# Design review: an antibody Fv against a PP4R3 EVH1-like domain

The target was a PP4R3 EVH1-like domain-containing protein from flowering plants (Mesangiospermae), possibly just one domain of it.

Target sequence: MENRRQKDNLDIGQTRRVKVYRMVEEGKWDDHGTGHITVDYIERSEDFGLFVYAEEDNEILLLHRISPDDIYRKQEDTIISWRDPECSTELALSFQESAGCSYIWDQICNEQRN

Starting Fv: VH: QVQLQESGPGLVKPSETLSLTCTVSGFPLRYLIIHWVRQAPGKGLEWLGVIDGSGRTNYNTPFTSRLTISVDTSKNQFSLKLSSVTAADTAVYYCARFGQLALDHWGQGTLVTVSS VL: EIVLTQSPDFQSVTPKEKVTITCRASQSVGYLLHWYQQKPDQSPKLLIKHANTLESGIPSRFSGSGSGTDFTLTINSLEAEDAATYYCQQSYSAPLTFGQGTKLEIK

Here is the predicted structure of the unmutated complex.
Amino acid sequence: MENRRQKDNLDIGQTRRVKVYRMVEEGKWDDHGTGHITVDYIERSEDFGLFVYAEEDNEILLLHRISPDDIYRKQEDTIISWRDPECSTELALSFQESAGCSYIWDQICNEQRN
Amino acid sequence: QVQLQESGPGLVKPSETLSLTCTVSGFPLRYLIIHWVRQAPGKGLEWLGVIDGSGRTNYNTPFTSRLTISVDTSKNQFSLKLSSVTAADTAVYYCARFGQLALDHWGQGTLVTVSS
Amino acid sequence: EIVLTQSPDFQSVTPKEKVTITCRASQSVGYLLHWYQQKPDQSPKLLIKHANTLESGIPSRFSGSGSGTDFTLTINSLEAEDAATYYCQQSYSAPLTFGQGTKLEIK
């Protein structure tokens, strides 16, 4: 059977590697660390969110509830950013690989359509 | 609470296609990531592949020509088909949810025996 | 692919003793190493995720440590119900791989 599955290839680990940035002043980004991102259920709110677990110590670097009211932007196939409603500042995720960015972007878009 | 249940024929003849389903409840299907893992009698665990709720897949290399994993959103079901089976494909087949980068929920498993 | 090698393959242990099982990865997997327990005729059960995080409902006598390539599962005071096969598994990169298993039996 000739393989057409390369376009459907789901990557599950390295592609989830991201660096988290928070804007501290206009045009200036603070590096909050590197970790691995998942989309998962937030039991307390019964919503879905982005979880980033730090490579350095496995602590949560980011827990962000995906909101239909937030405006998310994707840049250069490797960056997703939005304005954090809780902190009145912008967050950005810089993905090591575009496949991870595309996966997370698709999940955000799917959540917002509902 | 996530629940997974595998089902399938139990017995498959050599050279035919093994076909299994995994029914999932307690979690929205579009966010599910389901792995298929098998275990030959008395042996260790072997990863077969993964699928997400939109149908994207990744297959373990030895199986890329024989394995198809799919999702039916209308039935809350994931499916596995393995073609051209031999006795070496006799195993307990599991589906498991990938949550927080670990396999945190497993079905009970279903034994498939390949025999004439 | 990333090969996971467990040690020992088999261990016969006395209740109340401390048990240590190791897992070595052929290349770094960071903290993306998980431990499962499988009792006879049962499906695997997640014990420890991310090298050291105890899954909800798992007894505190289980603990995990390590990062990168060298990992350890510890059972601090073995109970009779801990007789099982234990597997490590990495989710750093596809294909996902498991260690060969460590079977614990009660003396």
């Amino acid at each position: 059977m000739e393989n057409r599955r390369q376009k459907d290839n789901l990557d599950i680990g390295q592609t989830r590697r991201v660096k988290v940035y928070r804007m501290v002043e206009e045009g200036k980004w603070d590096d909050h660390g590197t970790g691995h991102i998942t989309v998962d259920y937030i039991e307390r709110s019964e919503d879905f969110g982005l979880f980033v677990y730090a490579e350095e110590d496995n602590e949560i670097l980011l827990l962000h509830r995906i909101s239909p009211d937030d405006i998310y932007r994707k840049q250069e196939d490797t960056i997703i950013s939005w304005r954090d409603p809780e902190c009145s500042t912008e967050l950005a995720l810089s993905f090591q690989e575009s496949a991870g960015c595309s996966y997370i972007w698709d999940q955000i878009c799917n959540e917002q359509r509902n | 609470q996530v629940q997974l249940q595998e089902s399938g024929p139990g017995l498959v003849k050599p050279s035919e296609t093994l076909s299994l389903t995994c029914t999932v409840s307690g979690f929205p299907l579009r966010y599910l990531i389901i792995h298929w893992v098998r275990q030959a009698p008395g042996k260790g665990l072997e990863w077969l592949g993964v699928i997400d709720g939109s149908g994207r897949t990744n297959y373990n290399t030895p199986f890329t020509s024989r394995l198809t994993i799919s999702v039916d959103t209308s039935k809350n079901q994931f499916s596995l088909k393995l073609s051209s089976v031999t006795a070496a494909d006799t195993a307990v087949y599991y589906c498991a949810r990938f949550g927080q980068l670990a396999l945190d929920h497993w079905g009970q498993g279903t034994l498939v025996t390949v025999s004439s | 692919e990333i090969v996971l090698t467990q040690s020992p393959d088999f261990q016969s242990v006395t209740p109340k003793e401390k048990v240590t099982i190791t897992c070595r990865a052929s290349q770094s997997v960071g903290y993306l190493l998980h431990w499962y327990q499988q009792k006879p005729d049962q499906s695997p059960k997640l014990l420890i995720k991310h090298a050291n995080t105890l899954e909800s409902g798992i007894p505190s006598r289980f603990s995990g440590s390590g990062s990168g390539t060298d990992f350890t599962l510890t059972i601090n005071s073995l109970e009779a119900e801990d007789a099982a096969t234990y597997y490590c598994q990495q989710s750093y990169s596809a294909p996902l791989t498991f260690g060969q298993g460590t079977k614990l039996e009660i003396k």

The site spanned an N-terminal loop (Q6 to Q14), strands bearing H36, T38, D40, Y41, F48 and Y53, an acidic loop (E55 to N58) and a helix bearing Y103, D106 and E111. Binder residues are marked HC (heavy chain) or LC (light chain), and unmarked residues are the target's. Numbering is sequential along each chain.

All structures and outcomes here were predicted computationally and have not been verified by experiment. Each mutant was built on and compared with the reference, the best design at that point.

## 1. LC Y31E

LC Y31, in CDR-L1, lay against E55, D57 and N58. Glutamate there was predicted to be severely damaging. The mutant could not be placed reliably, but the substitution probably sacrificed ring packing while bringing negative charge to an acidic loop.

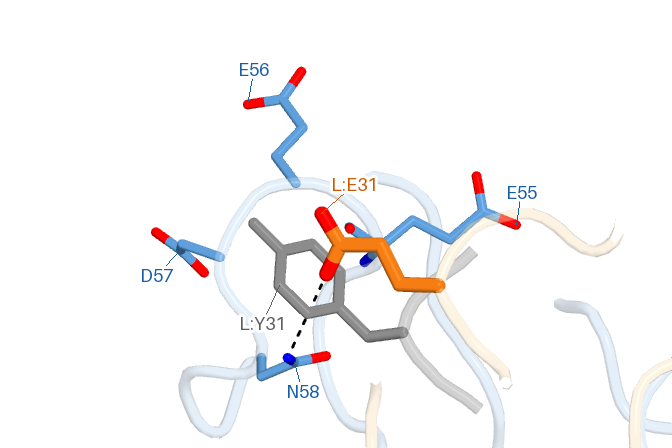
LC Y31E is shown with the old side chain in gray, the new one in orange, and target residues E55 to N58 in blue. These views use one predicted model apiece and draw its polar contacts as dashes; the text goes by what most predictions agree on, which may be fewer bonds.

## 2. LC H50I

In CDR-L2, LC H50 touched Y53 and N58, hydrogen bonding to the latter. Predicted binding was reduced with isoleucine. No dependable pose emerged, though an aliphatic side chain could not have kept that bond.

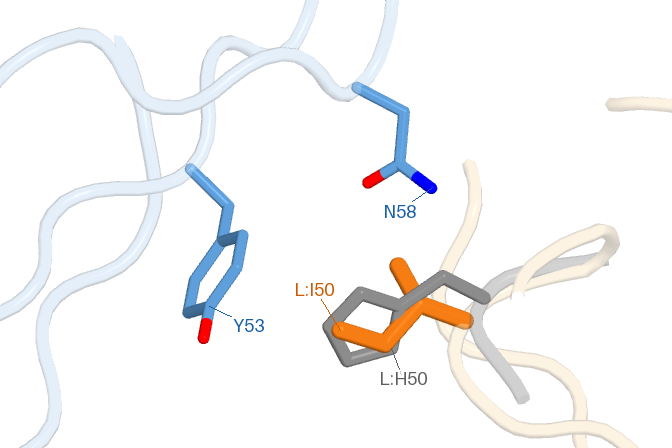
LC H50I is shown beside target Y53 and N58.

## 3. HC I33L/R56K

HC I33 and HC R56 both rested on Y103 in the helix, and the arginine formed a salt bridge with D106. This conservative pair was inferior by the score. The binding geometry was uncertain, and neither substitution could be blamed individually.

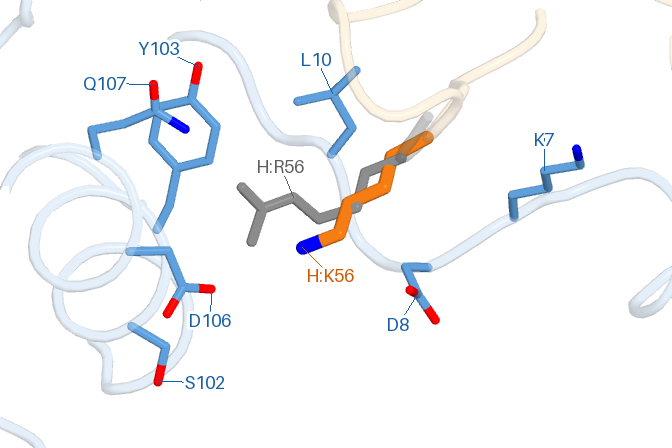
HC R56K is shown with target residues including Y103 and D106.

## 4. LC H50Y

Tyrosine replaced the histidine that contacted Y53 and hydrogen bonded to N58. It was predicted to be damaging and gave no trustworthy pose. Taken with isoleucine, this suggested that histidine's compact, polar ring mattered more than hydrophobicity or aromaticity alone.

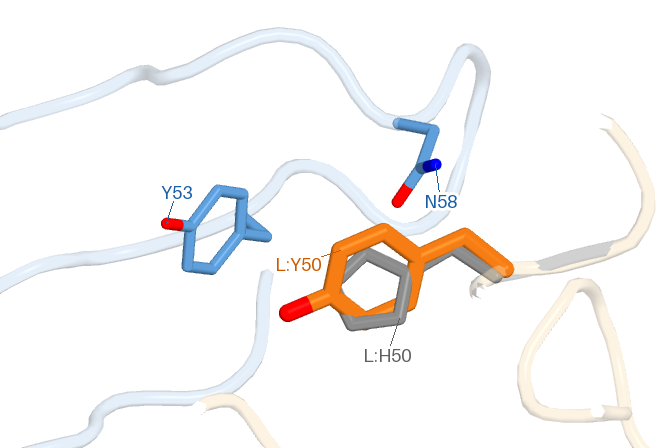
LC H50Y appears with target Y53 and N58.

## 5. HC L101M/LC Y31M

HC L101, in CDR-H3, sat on strand residues H36 and T38, while LC Y31 lined the acidic loop. With two methionines, predicted binding was reduced and the new contacts remained unresolved. Flexible side chains may have packed less well at either site.

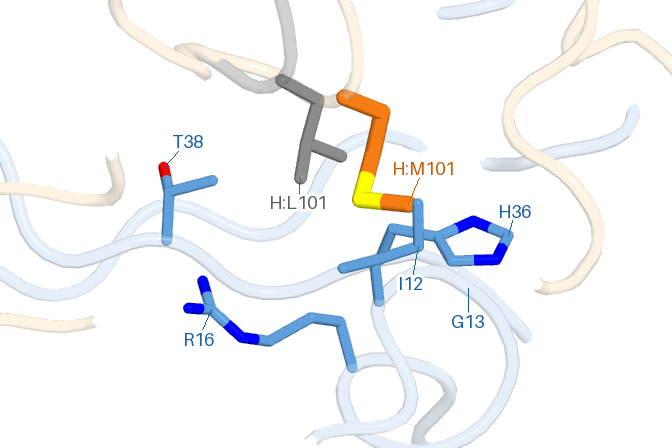
HC L101M is drawn with target I12, G13, R16, H36 and T38.

## 6. LC S91R

LC S91, in CDR-L3, only grazed I12 and G13. The arginine mutant was inferior by the score. Crowding against the N-terminal loop was plausible, but there was no reliable complex to confirm it.

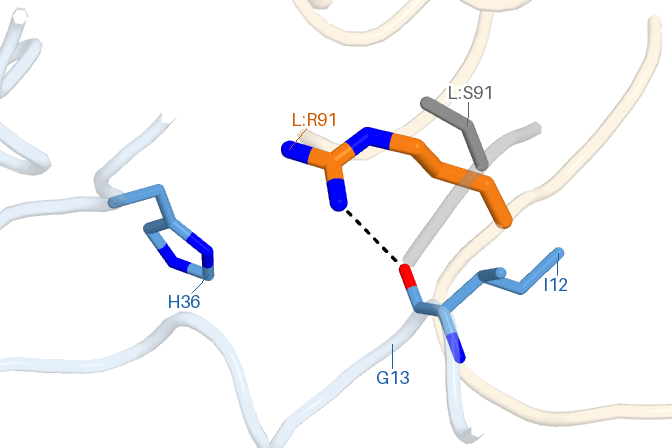
LC S91R is shown near target I12, G13 and H36.

## 7. LC N52L

LC N52 made marginal contact with N58. Leucine was predicted to be tolerated, without advantage, so the starting Fv remained the reference. The new side chain found no lasting partner, consistent with a peripheral position, although the CDR-L3 backbone gained hydrogen bonds to D11 and G13.

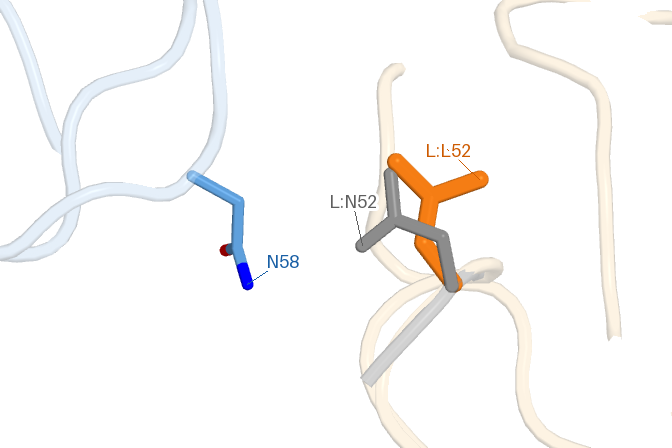
LC N52L appears alongside target N58.

## 8. HC N58F/L101F

HC N58, in CDR-H2, hydrogen bonded to the L10 backbone, and HC L101 contacted H36 and T38. Predicted binding was improved, and this mutant became the reference.

HC F58 traded its hydrogen bond for packing against D8. HC F101 kept leucine's partners and also reached G13, R16 and I37, while neighboring HC Q100 gained a hydrogen bond to D40. A broad, rigid ring may have covered the strands better than leucine or methionine, but neither substitution was tested alone.

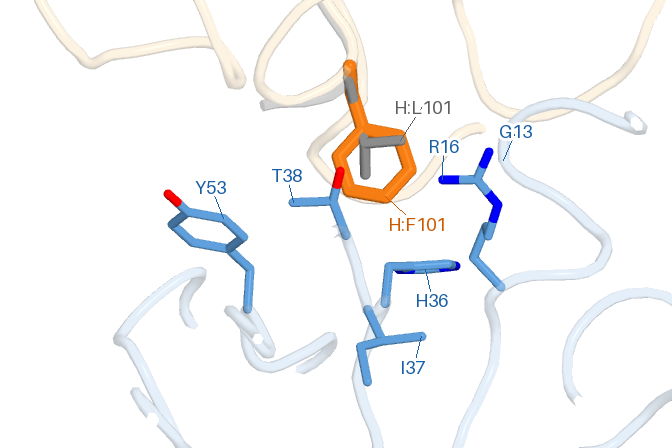
HC L101F is shown among target G13, R16, H36, I37, T38 and Y53.

## 9. HC R30S

In the new reference, HC R30 of CDR-H1 hydrogen bonded to N114. Serine left predicted binding essentially unchanged and was not kept. It merely brushed Q107 and N110, while the HC Y59 backbone gained a hydrogen bond to Q6. The arginine's contact appeared dispensable or readily offset.

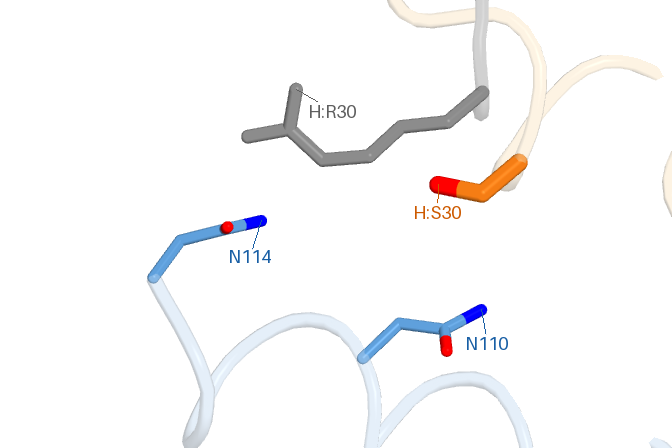
HC R30S is drawn with target N110 and N114.

## 10. LC Y31T

LC Y31 now rested against D57 and N58. The threonine mutant was far inferior by the score and had no well-defined pose. Since threonine is neutral, repulsion could not explain both this result and glutamate's. Loss of the large ring was the likelier common cause.

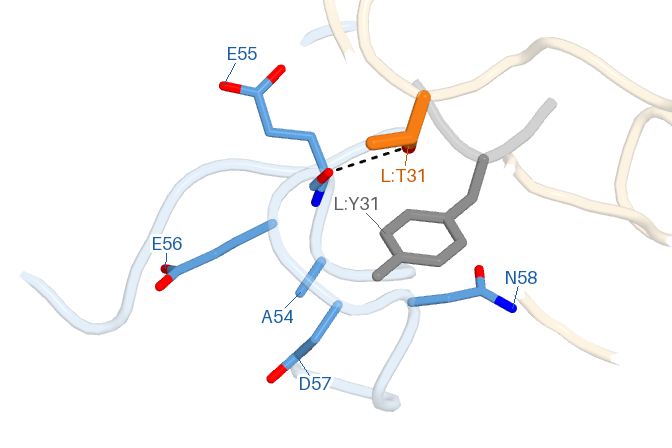
LC Y31T is shown beside target residues A54 to N58.

## 11. HC G99Y/LC G30Y

HC G99 scarcely reached D40, and LC G30 had no consistent target contact. Replacing both glycines with tyrosine was predicted to be advantageous, and the pair was carried forward.

HC Y99 lay against D40 and hydrogen bonded to the Y41 backbone, while LC Y30 met H36 and E55. The HC Q100 backbone also gained a hydrogen bond to D40. Filling unused space apparently outweighed losing the HC F27 contact with F48 and a salt bridge from HC R97 to D40, though each tyrosine's share was unknown.

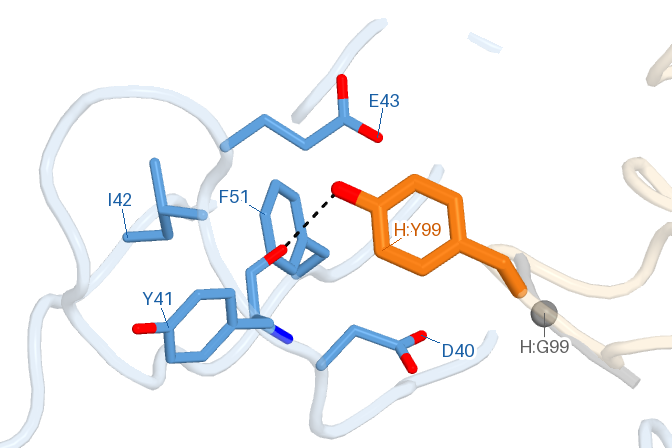
HC G99Y appears with target D40, Y41, I42, E43 and F51.

## 12. HC R56F/LC Y31H

HC R56 engaged Y103 and paired with D106, and LC Y31 covered E55, D57 and N58. The two substitutions reduced predicted binding.

HC F56 contacted R5 and N9 instead of the helix. LC H31 retained D57 and N58 and hydrogen bonded to the E55 backbone. The lost salt bridge, the smaller LC ring or both may have been responsible, despite added packing elsewhere on L10 and G13.

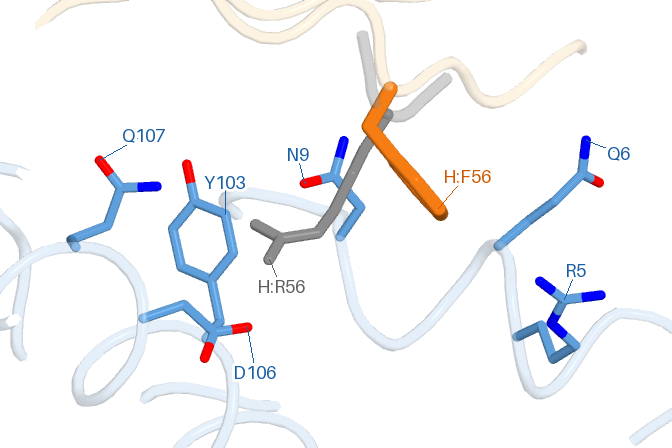
HC R56F is shown with target R5, Q6, N9, Y103, D106 and Q107.

## 13. LC A94N

LC A94, in CDR-L3, hydrogen bonded through its backbone to D11. The asparagine mutant was superior by the score and became the reference.

LC N94 hydrogen bonded to the L10 backbone, suggesting that a short polar side chain suited the loop's exposed main chain. Elsewhere, HC Y31 reached D47, HC Y99 packed against Y41 and the HC Y59 backbone bonded to Q6, while LC S91 and LC Y92 lost contacts with G13. Some of the benefit may have come from this wider adjustment.

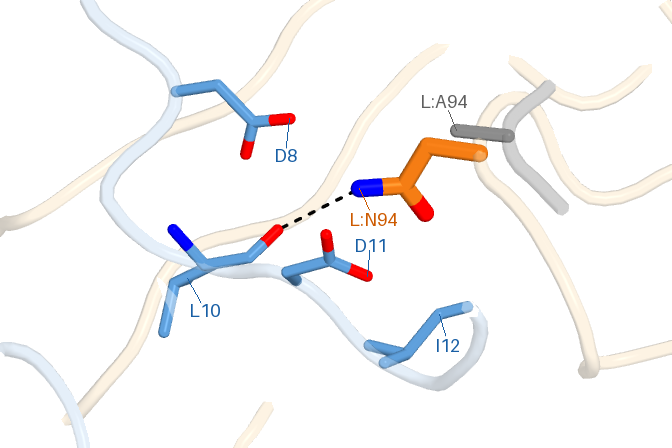
LC A94N is drawn near target D8, L10, D11 and I12.

## 14. HC Y31R/LC Y31A

HC Y31 touched Y41, D47, F48 and E111, hydrogen bonding to the last, while LC Y31 spanned E55 to N58. Replacing both was predicted to be damaging.

HC R31 kept Y41 and F48 and formed a salt bridge with E111, but LC A31 reached only N58. HC Q100 also lost a hydrogen bond to D40. The new charge pair apparently did not make up for the diminished packing, though the two effects could not be separated.

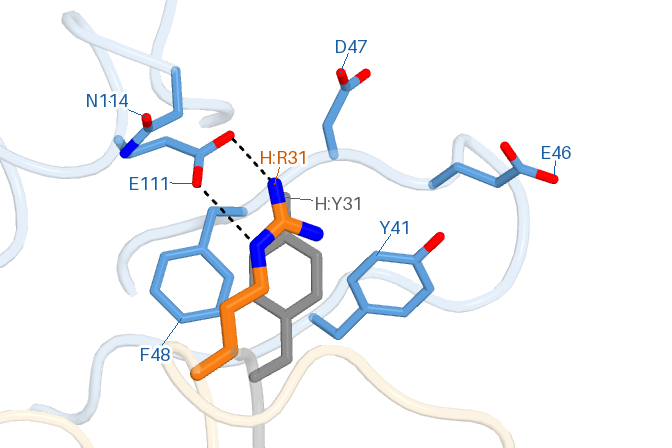
HC Y31R is shown with target residues including Y41, D47, F48 and E111.

## 15. HC Y31I/F58N

HC Y31 bridged the strands and E111, and HC F58, here reverted to asparagine, lay against Q6. The mutant was inferior by the score.

HC I31 held Y41 and F48 but lost D47 and E111. HC N58 hydrogen bonded to D11, and both its own contact with Q6 and that of HC Y59 disappeared. Weaker engagement of either the helix or the N-terminal loop could have explained the decline.

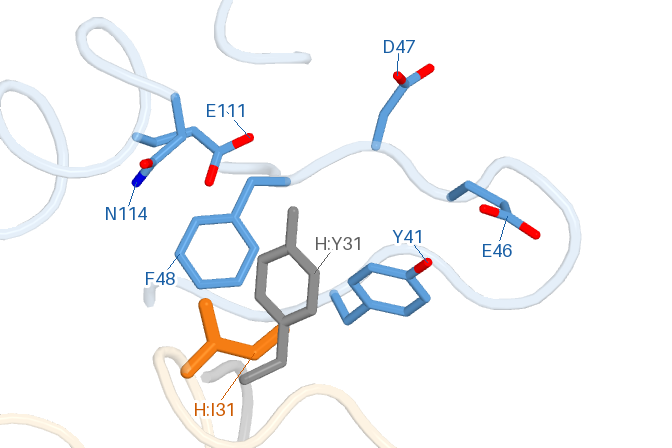
HC Y31I appears with target residues including Y41, D47, F48 and E111.

## Final design and target preferences

Mutant 13 was the best overall, carrying HC N58F/G99Y/L101F and LC G30Y/A94N. It was far superior to the starting Fv by the score, with a confidently modelled interface.

Final Fv: VH: QVQLQESGPGLVKPSETLSLTCTVSGFPLRYLIIHWVRQAPGKGLEWLGVIDGSGRTFYNTPFTSRLTISVDTSKNQFSLKLSSVTAADTAVYYCARFYQFALDHWGQGTLVTVSS VL: EIVLTQSPDFQSVTPKEKVTITCRASQSVYYLLHWYQQKPDQSPKLLIKHANTLESGIPSRFSGSGSGTDFTLTINSLEAEDAATYYCQQSYSNPLTFGQGTKLEIK

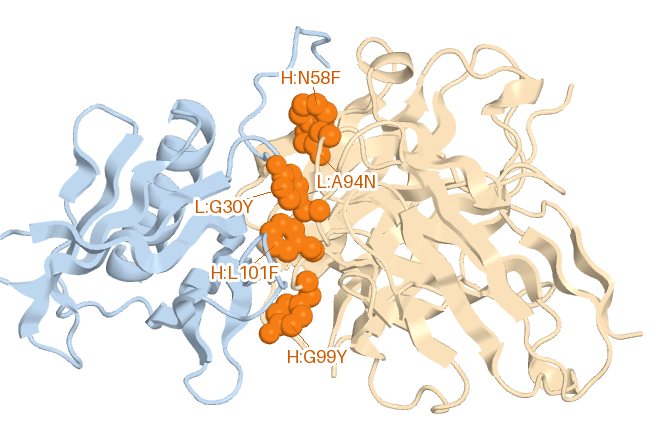
The final complex is shown with the target in pale blue, the binder in pale orange and the side chains that differ from the start as orange spheres.

The predictions favored aromatic coverage supported by well-placed hydrogen bonds. On the strands, this meant HC Y99 and HC F101 flanking polar HC Q100. At the acidic loop it meant LC Y30, LC Y31 and LC H50. The N-terminal loop suited polar LC N94 and accommodated HC F58, with HC F98 and LC L96 against I12. The four added aromatics were supported only as pairs. Toward the helix, the favored residues were HC Y31 at E111 and HC R56 at Y103 and D106, again on evidence from double mutants.

HC R30 and LC N52 each tolerated a substitution. The predictions argued against arginine at LC 91, isoleucine or tyrosine at LC 50 and, most strongly, exchanging LC Y31 for a small or acidic side chain.